# Substitutions in an antibody Fv designed against a Nocardia PucR family regulator

The target is a PucR family transcriptional regulator from Nocardia.

Target sequence, possibly a single domain: MEYTLARSGAARADLAAVLNPLDDQPQLAQTLELYLDTDFNQLATARALYVHRNTVTYRLSRIHELTGFDPASTAGAVQLAAARMARRIHSGHFTG

Starting Fv, with heavy (HC) and light (LC) chains each numbered sequentially: VH: QVQLVQSGAEVVKPGASVKVSCKASGYTFTNDFMHWVRQAPGQGLEWIGSIDIGSGETNYAQKFQGRATLTVDTSISTAYMELSRLRSDDTAVYYCTREGYSGGDYMQVWGKGTTVTVSS VL: DIVMTQTPLSLSVTPGQPASISCKSSQSLVLDDGILLLSWYLQKPGQSPQSLIYKASTRHSGVPDRFSGSGSGTDFTLKISRVEAEDVGVYYCGQDYDDSLTFGSGTKVEIK

Computed backbone of the complex, before any changes:
């Protein structure tokens, strides 16, 4: 953690940019948002979206392909969560 | 290497229960689905139920509802299938199979099976 | 419940020749996004099943490219372009579209 945060503001800008491929993929972006909000729970995400569990599984694999981080792994999910936080800070949006 | 190691063969009497274990190794046992499938001698594959490892939520085939119980202990990376009120036609090989992503790839891995024989 | 009908029940193939296995579902397996929730499995003699294909046409990692799957909402085909001795066993199709994992009855593939 200290290593990542200490590397610079450029590293934060790079982290925020991780989610840019999802800008024209609203279903994938919505799926990722709910997945992160449900503490990496695929079934809860599927129910919140009113889709089949396997649709969530497929969308998570597409998110992996587009972002380079695997949402189904603990490390990848944490990186994507960090990327979402970095993007919210960069855009001036704050959640409290 | 991702592996599923199942408990050993069981011989049980009608009316009893059996609990089969399935231990995962070689990966993090997290956001996965574990399915239990059985195969009676000379027969095809029959689904028993599934469990979401992360949430503990279960889904059962109607035939097994009320008799089968799926659980997980993530601290030891082990899933369990318990089948109660056993009958002779429950004699089968019981498989666990895990599906999910590992190292960026979608994977499905099968255990080697646990033979359960119900004999009077 | 979704019924999976598999044909043929048995297939005897000369080594190096193609094989084709059909699987038909009683209702469509198409999700939103166009995903086909149909999988193929192989159970070699004396072994547990192994997964070959998911999403109707995507090979699992390590599965040889002589295996290919295709299909539409209810009609699916597994093809083996050149059958080898190690391909002997029982092939199953399976679906989990309705959260109820259902298998076909199997197709036994033998070498003649």
């Amino acid at each position: 953690m200290e290593y990542t945060l200490a590397r610079s503001g450029a590293a934060r800008a790079d982290l925020a940019a991780v989610l840019n491929p999802l800008d024209d993929q609203p279903q994938l972006a919505q799926t990722l948002e709910l997945y992160l909000d449900t503490d990496f729970n695929q079934l809860a995400t599927a129910r919140a979206l009113y889709v089949h569990r396997n649709t969530v599984t497929y969308r998570l694999s597409r998110i992996h392909e587009l972002t380079g981080f695997d949402p189904a792994s603990t490390a990848g999910a944490v990186q994507l969560a960090a990327a979402r936080m970095a993007r919210r800070i960069h855009s001036g949006h704050f959640t409290g | 290497q991702v592996q599923l190691v199942q408990s050993g063969a069981e011989v049980v009497k009608p009316g009893a229960s059996v609990k089969v274990s399935c231990k995962a190794s070689g990966y993090t046992f997290t956001n996965d689905f574990m399915h239990w499938v059985r195969q009676a001698p000379g027969q095809g594959l029959e689904w028993i139920g599934s469990i979401d490892i992360g949430s503990g939520e279960t889904n059962y085939a109607q035939k097994f509802q009320g008799r089968a119980t799926l659980t997980v202990d993530t601290s030891i990376s082990t899933a369990y299938m318990e089948l109660s009120r056993l009958r002779s036609d429950d004699t089968a090989v019981y498989y666990c199979t895990r599906e999910g992503y590992s190292g960026g790839d979608y994977m499905q891995v099968w255990g080697k099976g646990t033979t359960v024989t119900v004999s009077s | 419940d979704i019924v999976m009908t598999q044909t043929p029940l048995s297939l005897s193939v000369t080594p190096g020749q193609p094989a084709s296995i059909s699987c038909k579902s009683s209702q469509s397996l198409v999700l939103d996004d166009g995903i086909l929730l149909l999988s193929w499995y192989l159970q070699k003699p004396g072994q547990s099943p192994q997964s070959l294909i998911y999403k109707a046409s995507t090979r699992h990692s390590g599965v040889p490219d002589r295996f290919s799957g295709s299909g539409s909402g209810t009609d699916f085909t597994l093809k083996i372009s050149r059958v080898e001795a190690e391909d002997v066993g029982v092939y199953y199709c399976g679906q989990d579209y309705d959260d109820s994992l259902t298998f076909g009855s199997g197709t036994k593939v033998e070498i003649k």

Every structure and binding effect described here is a computational prediction, not a measurement.

## Step 1: HC D32G and HC G104L

Together, HC D32G and HC G104L likely favor complex formation relative to the starting design. HC G104 makes a backbone hydrogen bond to target D70, whereas the leucine lies against target H64 and E65. HC position 32 has no stable contact before or after. Elsewhere, LC D32 gains contacts with target V51 and T55, while HC N31 releases target F40 and Q42. Neither substitution can be credited alone, and both are carried forward as the baseline.

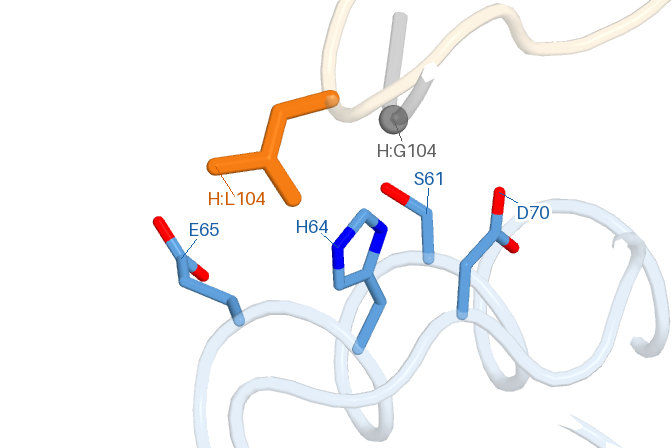
HC G104L, with the old residue in gray, the new one in orange, and target S61, H64, E65 and D70 in blue. Here and below, any dashes link polar atoms that lie close in one sampled model; the text follows the consensus of the predictions, so the two can differ.

## Step 2: HC G54M

With HC G54M, the predicted interface is about as good as that of the baseline. The glycine has no lasting partner, and the methionine reaches target F40. However, LC D32 loses its contacts with target V51 and T55, which may offset the added nonpolar packing. The baseline is unchanged.

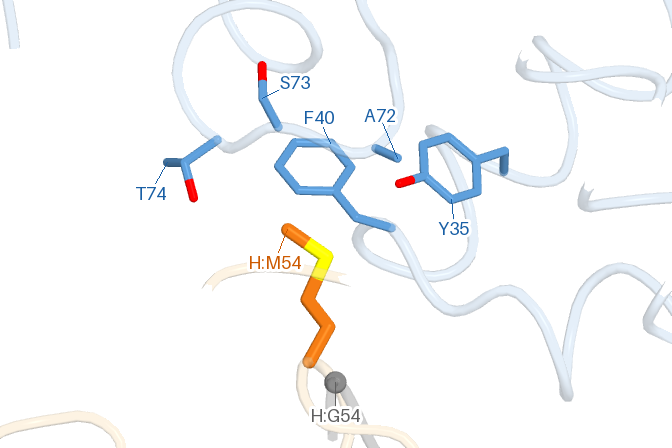
HC G54M with target Y35, F40, A72 and S73.

## Step 3: LC Y54Q

With LC Y54Q, affinity for the target is predicted to decrease. This framework tyrosine makes no persistent target contact, and the variant cannot be placed reliably, so contacts do not explain the result. The aromatic ring may support the neighboring binding loops. The tyrosine stays.

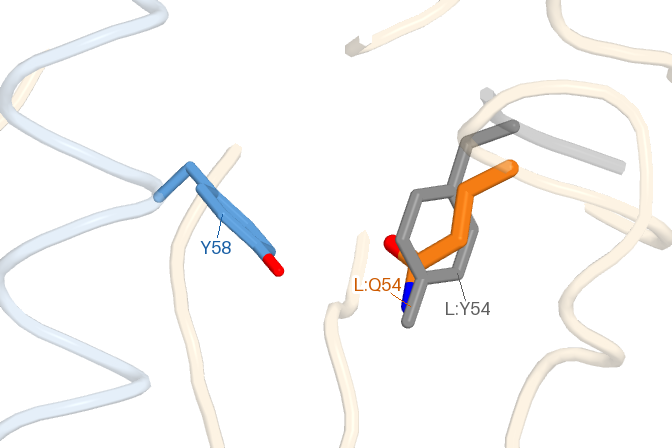
LC Y54Q with target Y58.

## Step 4: LC L31T

Judged against the baseline, the LC L31T variant's modelled hold on the target is about as firm. The CDR-L1 leucine rests on target H52, N54 and Y58, while the smaller threonine only grazes target T55. LC D32 also loses its contacts, but LC Y97 settles against target H52, perhaps compensating. The substitution is not adopted.

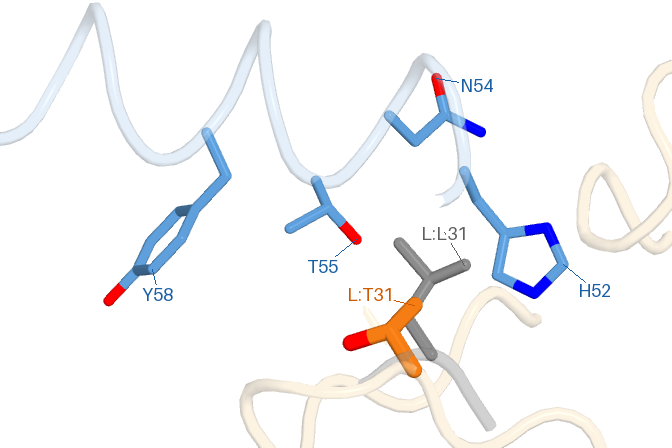
LC L31T with target H52, N54, T55 and Y58.

## Step 5: HC D52W

HC D52W is roughly equivalent to the baseline in predicted binding. The CDR-H2 aspartate contacts target L43, and the tryptophan covers both target Q42 and L43. There appears to be room for a large ring in this pose, but filling it brings no clear benefit. The aspartate is retained.

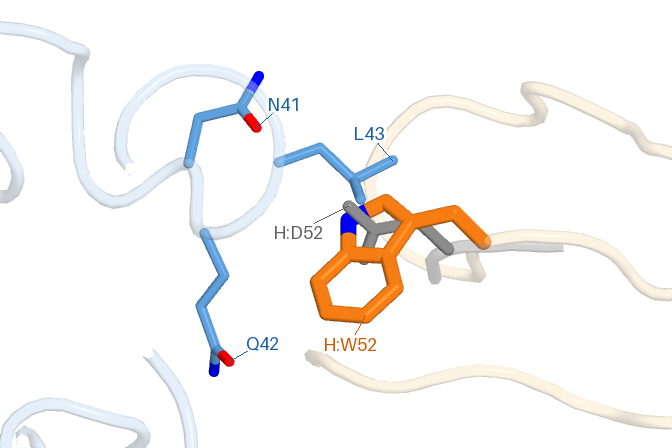
HC D52W with target N41, Q42 and L43.

## Step 6: HC G103V, LC L37K and LC D98F

The combination of HC G103V, LC L37K and LC D98F is predicted to strongly disfavor complex formation. In the baseline, LC L37 sits against target N54 and Y58, while HC G103 and LC D98 only brush target H64 and H52, respectively. The variant yields no trustworthy pose. Burying a lysine charge or restricting a flexible CDR-H3 glycine could be costly, but the effects cannot be separated. All three are discarded.

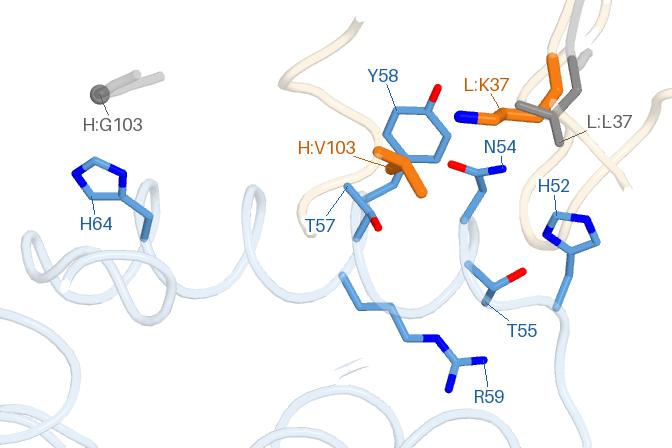
HC G103V and LC L37K, laid onto the earlier design's pose, with target H52, N54, Y58 and H64.

## Step 7: HC N31Q

The computed interface for HC N31Q is about equal to that of the baseline. The CDR-H1 asparagine touches target A72 and hydrogen bonds to its backbone. Glutamine, longer by a methylene, bonds to target Y35 instead. This looks like an even exchange of polar partners, and the baseline stands.

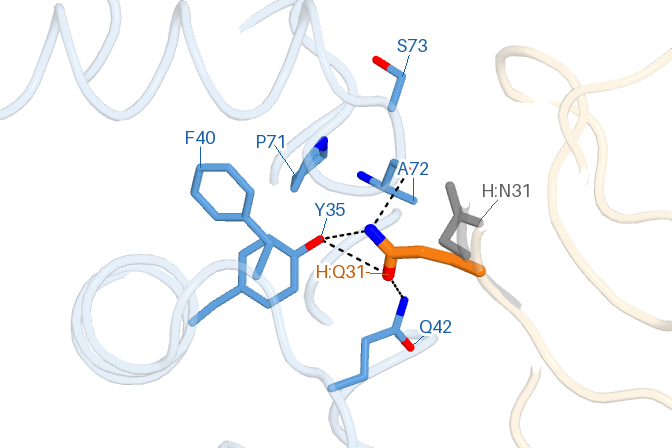
HC N31Q with target Y35, F40, Q42 and A72.

## Step 8: LC I35M

With LC I35M, affinity is expected to increase. The CDR-L1 isoleucine lies on target Y58, whereas the unbranched methionine meets target H52, and the Fv shifts on the target.

The new pose gathers the heavy chain around target Q42: the HC G32 backbone hydrogen bonds to it, HC F33 packs against it, and HC D52 bonds to its backbone. Contacts are lost between HC Y101 and target S61, HC L104 and target H64, and LC L31 and target N54. The gain may owe more to this rearrangement than to the methionine's own contact. The variant becomes the baseline.

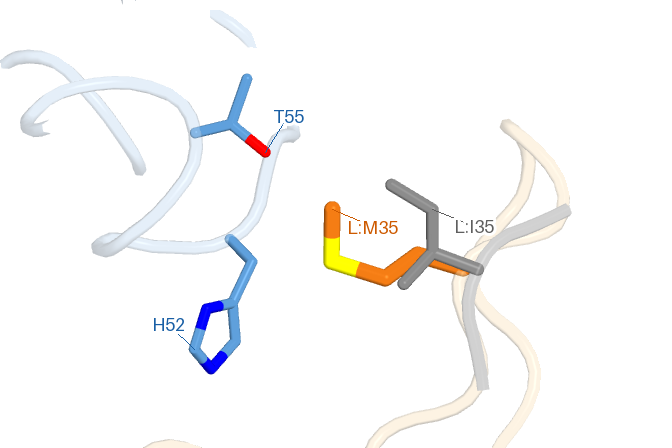
LC I35M, with the old binder laid onto the new pose, beside target H52 and T55.

## Step 9: HC E99R and HC S102Y

Compared with the baseline, the variant carrying HC E99R and HC S102Y has a far looser predicted hold. In CDR-H3, HC E99 forms a salt bridge with target R53 and a hydrogen bond with target N54, while HC S102 has no regular partner. No reliable complex emerges for the variant. Repulsion between the new arginine and target R53 is a plausible cause, although the bulky tyrosine may contribute. Neither is kept.

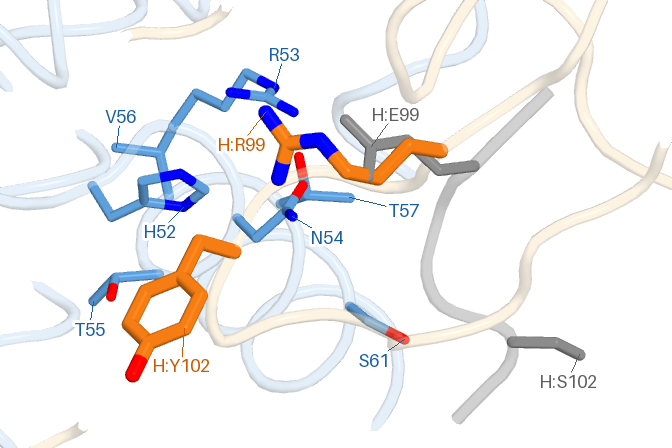
HC E99R and HC S102Y, laid onto the earlier design's pose, with target R53, N54, T57 and S61.

## Step 10: HC G54M, LC L37M and LC D99L

Predicted binding with HC G54M, LC L37M and LC D99L is stronger than with the baseline. Where HC G54 only skims target Q42, methionine packs against target F40, A72 and S73. LC position 37 keeps its contact with target H52. In CDR-L3, LC D99 hardly reaches target R53, whereas leucine rests on both target L43 and R53.

Broader nonpolar packing probably helps, but no single substitution can take the credit. HC G54M alone is neutral in step 2, so any benefit from it may depend on the shifted pose or its companions. All three enter the baseline.

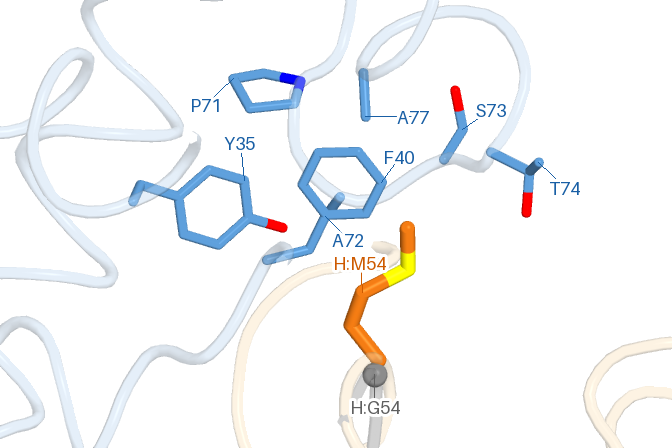
HC G54M with target Y35, F40, A72 and S73.

## Step 11: HC G32R

HC G32R likely disfavors complex formation by a wide margin. The glycine's backbone hydrogen bond to target Q42 disappears, and the arginine makes only glancing contact with target D70 and A72. The pose shifts, separating HC T30 from target D70, HC N31 from target T57, and HC F33 from target Q42. Contacts gained elsewhere, including HC Y101 with target S61, apparently do not make up for this. The long side chain seems not to fit, and glycine stays.

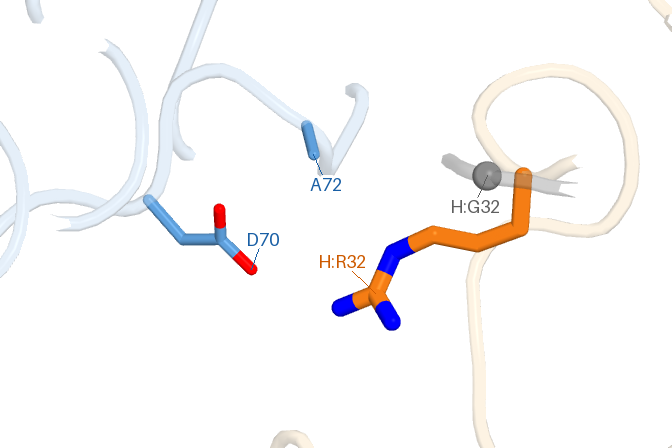
HC G32R, with the old binder laid onto the new pose, beside target D70 and A72.

## Step 12: HC Y101F, HC L104G and LC D96N

The predicted interface for HC Y101F, HC L104G and LC D96N is far worse than that of the baseline. Beforehand, HC Y101 lies across target N54, T57 and Y58, and HC L104 also meets target Y58. LC D96 forms a salt bridge with target R53 and a backbone hydrogen bond to target H52. The variant, which has no dependable pose, gives up a hydroxyl, a nonpolar side chain and a negative charge at once. Any of these could matter, and the set is rejected.

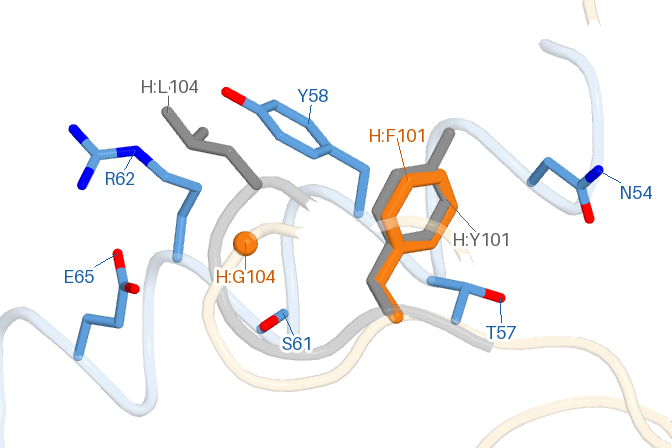
HC Y101F and HC L104G, laid onto the earlier design's pose, with target N54, T57, Y58 and S61.

## Step 13: HC F33Y and HC Y101P

With HC F33Y and HC Y101P, affinity is predicted to fall sharply. HC F33 nestles among target Q42, L43 and R53, and HC Y101 covers the helical surface at target N54, T57 and Y58. The variant's placement is too uncertain to assign contacts. Proline removes an aromatic ring and constrains CDR-H3, while the added hydroxyl may crowd HC position 33. The baseline is retained.

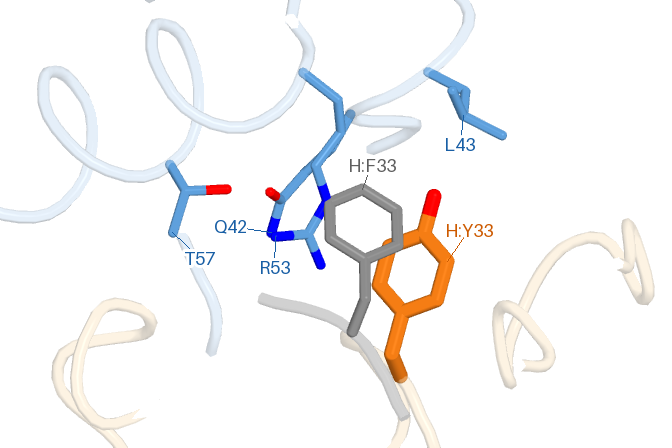
HC F33Y with target Q42, L43, R53 and T57.

## Step 14: HC L104V

Judged against the baseline, the HC L104V variant's computed hold is firmer. Leucine and valine both pack against target Y58, so the contacts alone do not explain the gain. The shorter, beta-branched side chain may fit the ring more easily or steady CDR-H3. Valine is carried forward.

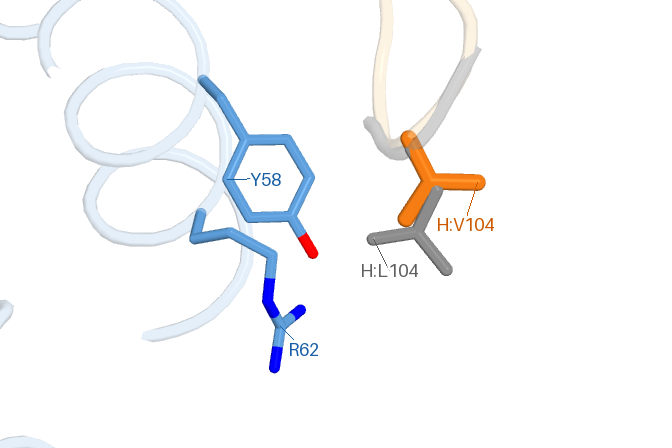
HC L104V with target Y58 and R62.

## Step 15: HC G32N

HC G32N is predicted to bind much more weakly than the baseline. The backbone hydrogen bond to target Q42 is lost, and the asparagine finds no stable partner. The disruption extends to CDR-H2, where HC D52 loses hydrogen bonds to target Q42 and the target L43 backbone, and HC M54 leaves target A72. Even a modest, neutral side chain appears to disturb this region. The substitution is dropped.

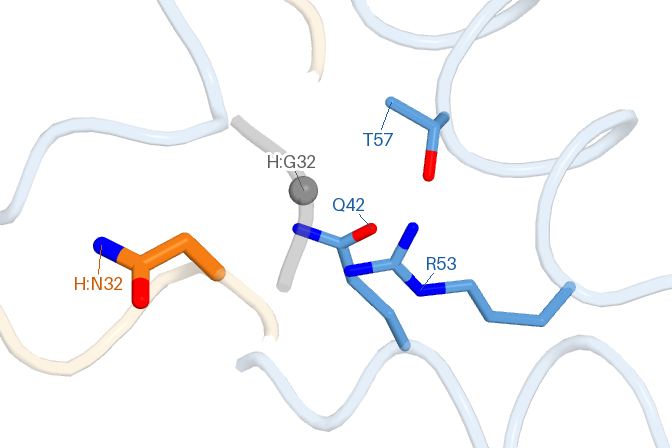
HC G32N with target Q42, R53 and T57.

## Step 16: HC G32D and LC L99I

HC G32D with LC L99I is expected to disfavor complex formation heavily. The restored aspartate lacks the glycine's bond to target Q42, and HC D52 again loses bonds to target Q42 and L43. The isoleucine keeps the leucine's contact with target R53 but not with target L43, while HC Y101 gains target S61. The resemblance to step 15 suggests a cost at HC position 32, though the isoleucine may share responsibility. Neither is adopted.

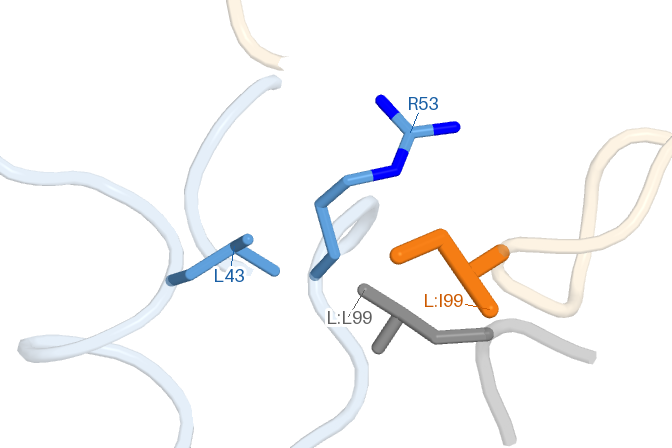
LC L99I with target L43 and R53.

## Step 17: HC G32S and HC F33R

With HC G32S and HC F33R, the modelled interface is far poorer than that of the baseline. The serine loses the bond to target Q42 and scarcely reaches target R53. The arginine replaces aromatic packing on target Q42, L43 and R53 with a positive charge close to that of target R53. The pose shifts, and HC D52 leaves target Q42 for a salt bridge with target R53. Repulsion and loss of the glycine may both contribute. The baseline is unchanged.

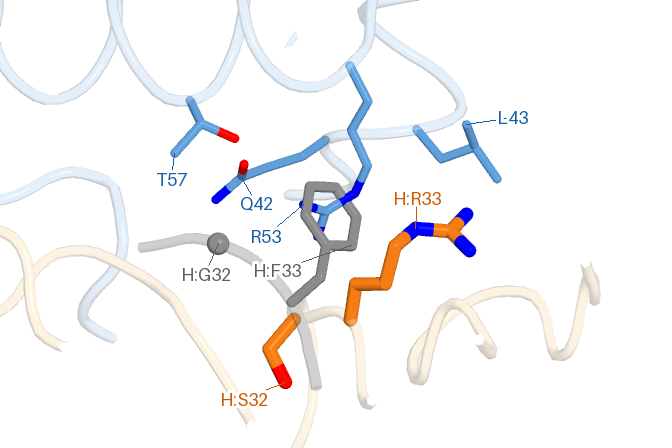
HC G32S and HC F33R with target Q42, L43, R53 and T57.

## Final design

The best design is the baseline from step 14, which differs from the start by HC D32G, G54M and G104V and by LC I35M, L37M and D99L. It is predicted to bind far better than the starting Fv, and its interface is modelled with confidence.

Final sequence: VH: QVQLVQSGAEVVKPGASVKVSCKASGYTFTNGFMHWVRQAPGQGLEWIGSIDIMSGETNYAQKFQGRATLTVDTSISTAYMELSRLRSDDTAVYYCTREGYSGVDYMQVWGKGTTVTVSS VL: DIVMTQTPLSLSVTPGQPASISCKSSQSLVLDDGMLMLSWYLQKPGQSPQSLIYKASTRHSGVPDRFSGSGSGTDFTLKISRVEAEDVGVYYCGQDYDLSLTFGSGTKVEIK

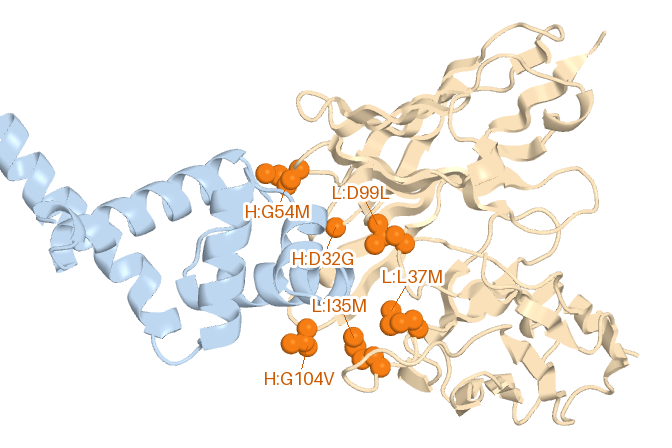
The whole final complex, with the target in pale blue, the binder in pale orange, and side chains that differ from the start as orange spheres.

## What the predictions favor

The predictions favor a close fit around target Q42 and L43, built from glycine at HC 32, phenylalanine at HC 33 and hydrogen bonds from HC D52. At target R53, they favor the acidic partners HC E99 and LC D96, with LC L99 packing alongside. Uncharged packing residues suit the surrounding patches: HC M54 at target F40, A72 and S73, LC L31 and M37 at target H52, and HC Y101 and V104 at target Y58. Single substitutions support glycine at HC 32, valine over leucine at HC 104, and methionine at LC 35, which may act through the pose. The other preferences rest on contacts or combined substitutions.

The clearest thing to avoid is a side chain at HC 32, since every variant that restores one is predicted to bind far worse. Less directly, the predictions argue against placing positive charge near target R53, removing its acidic partners, or losing the ring at HC 101. They also favor keeping framework LC Y54 over glutamine, even without a stable target contact.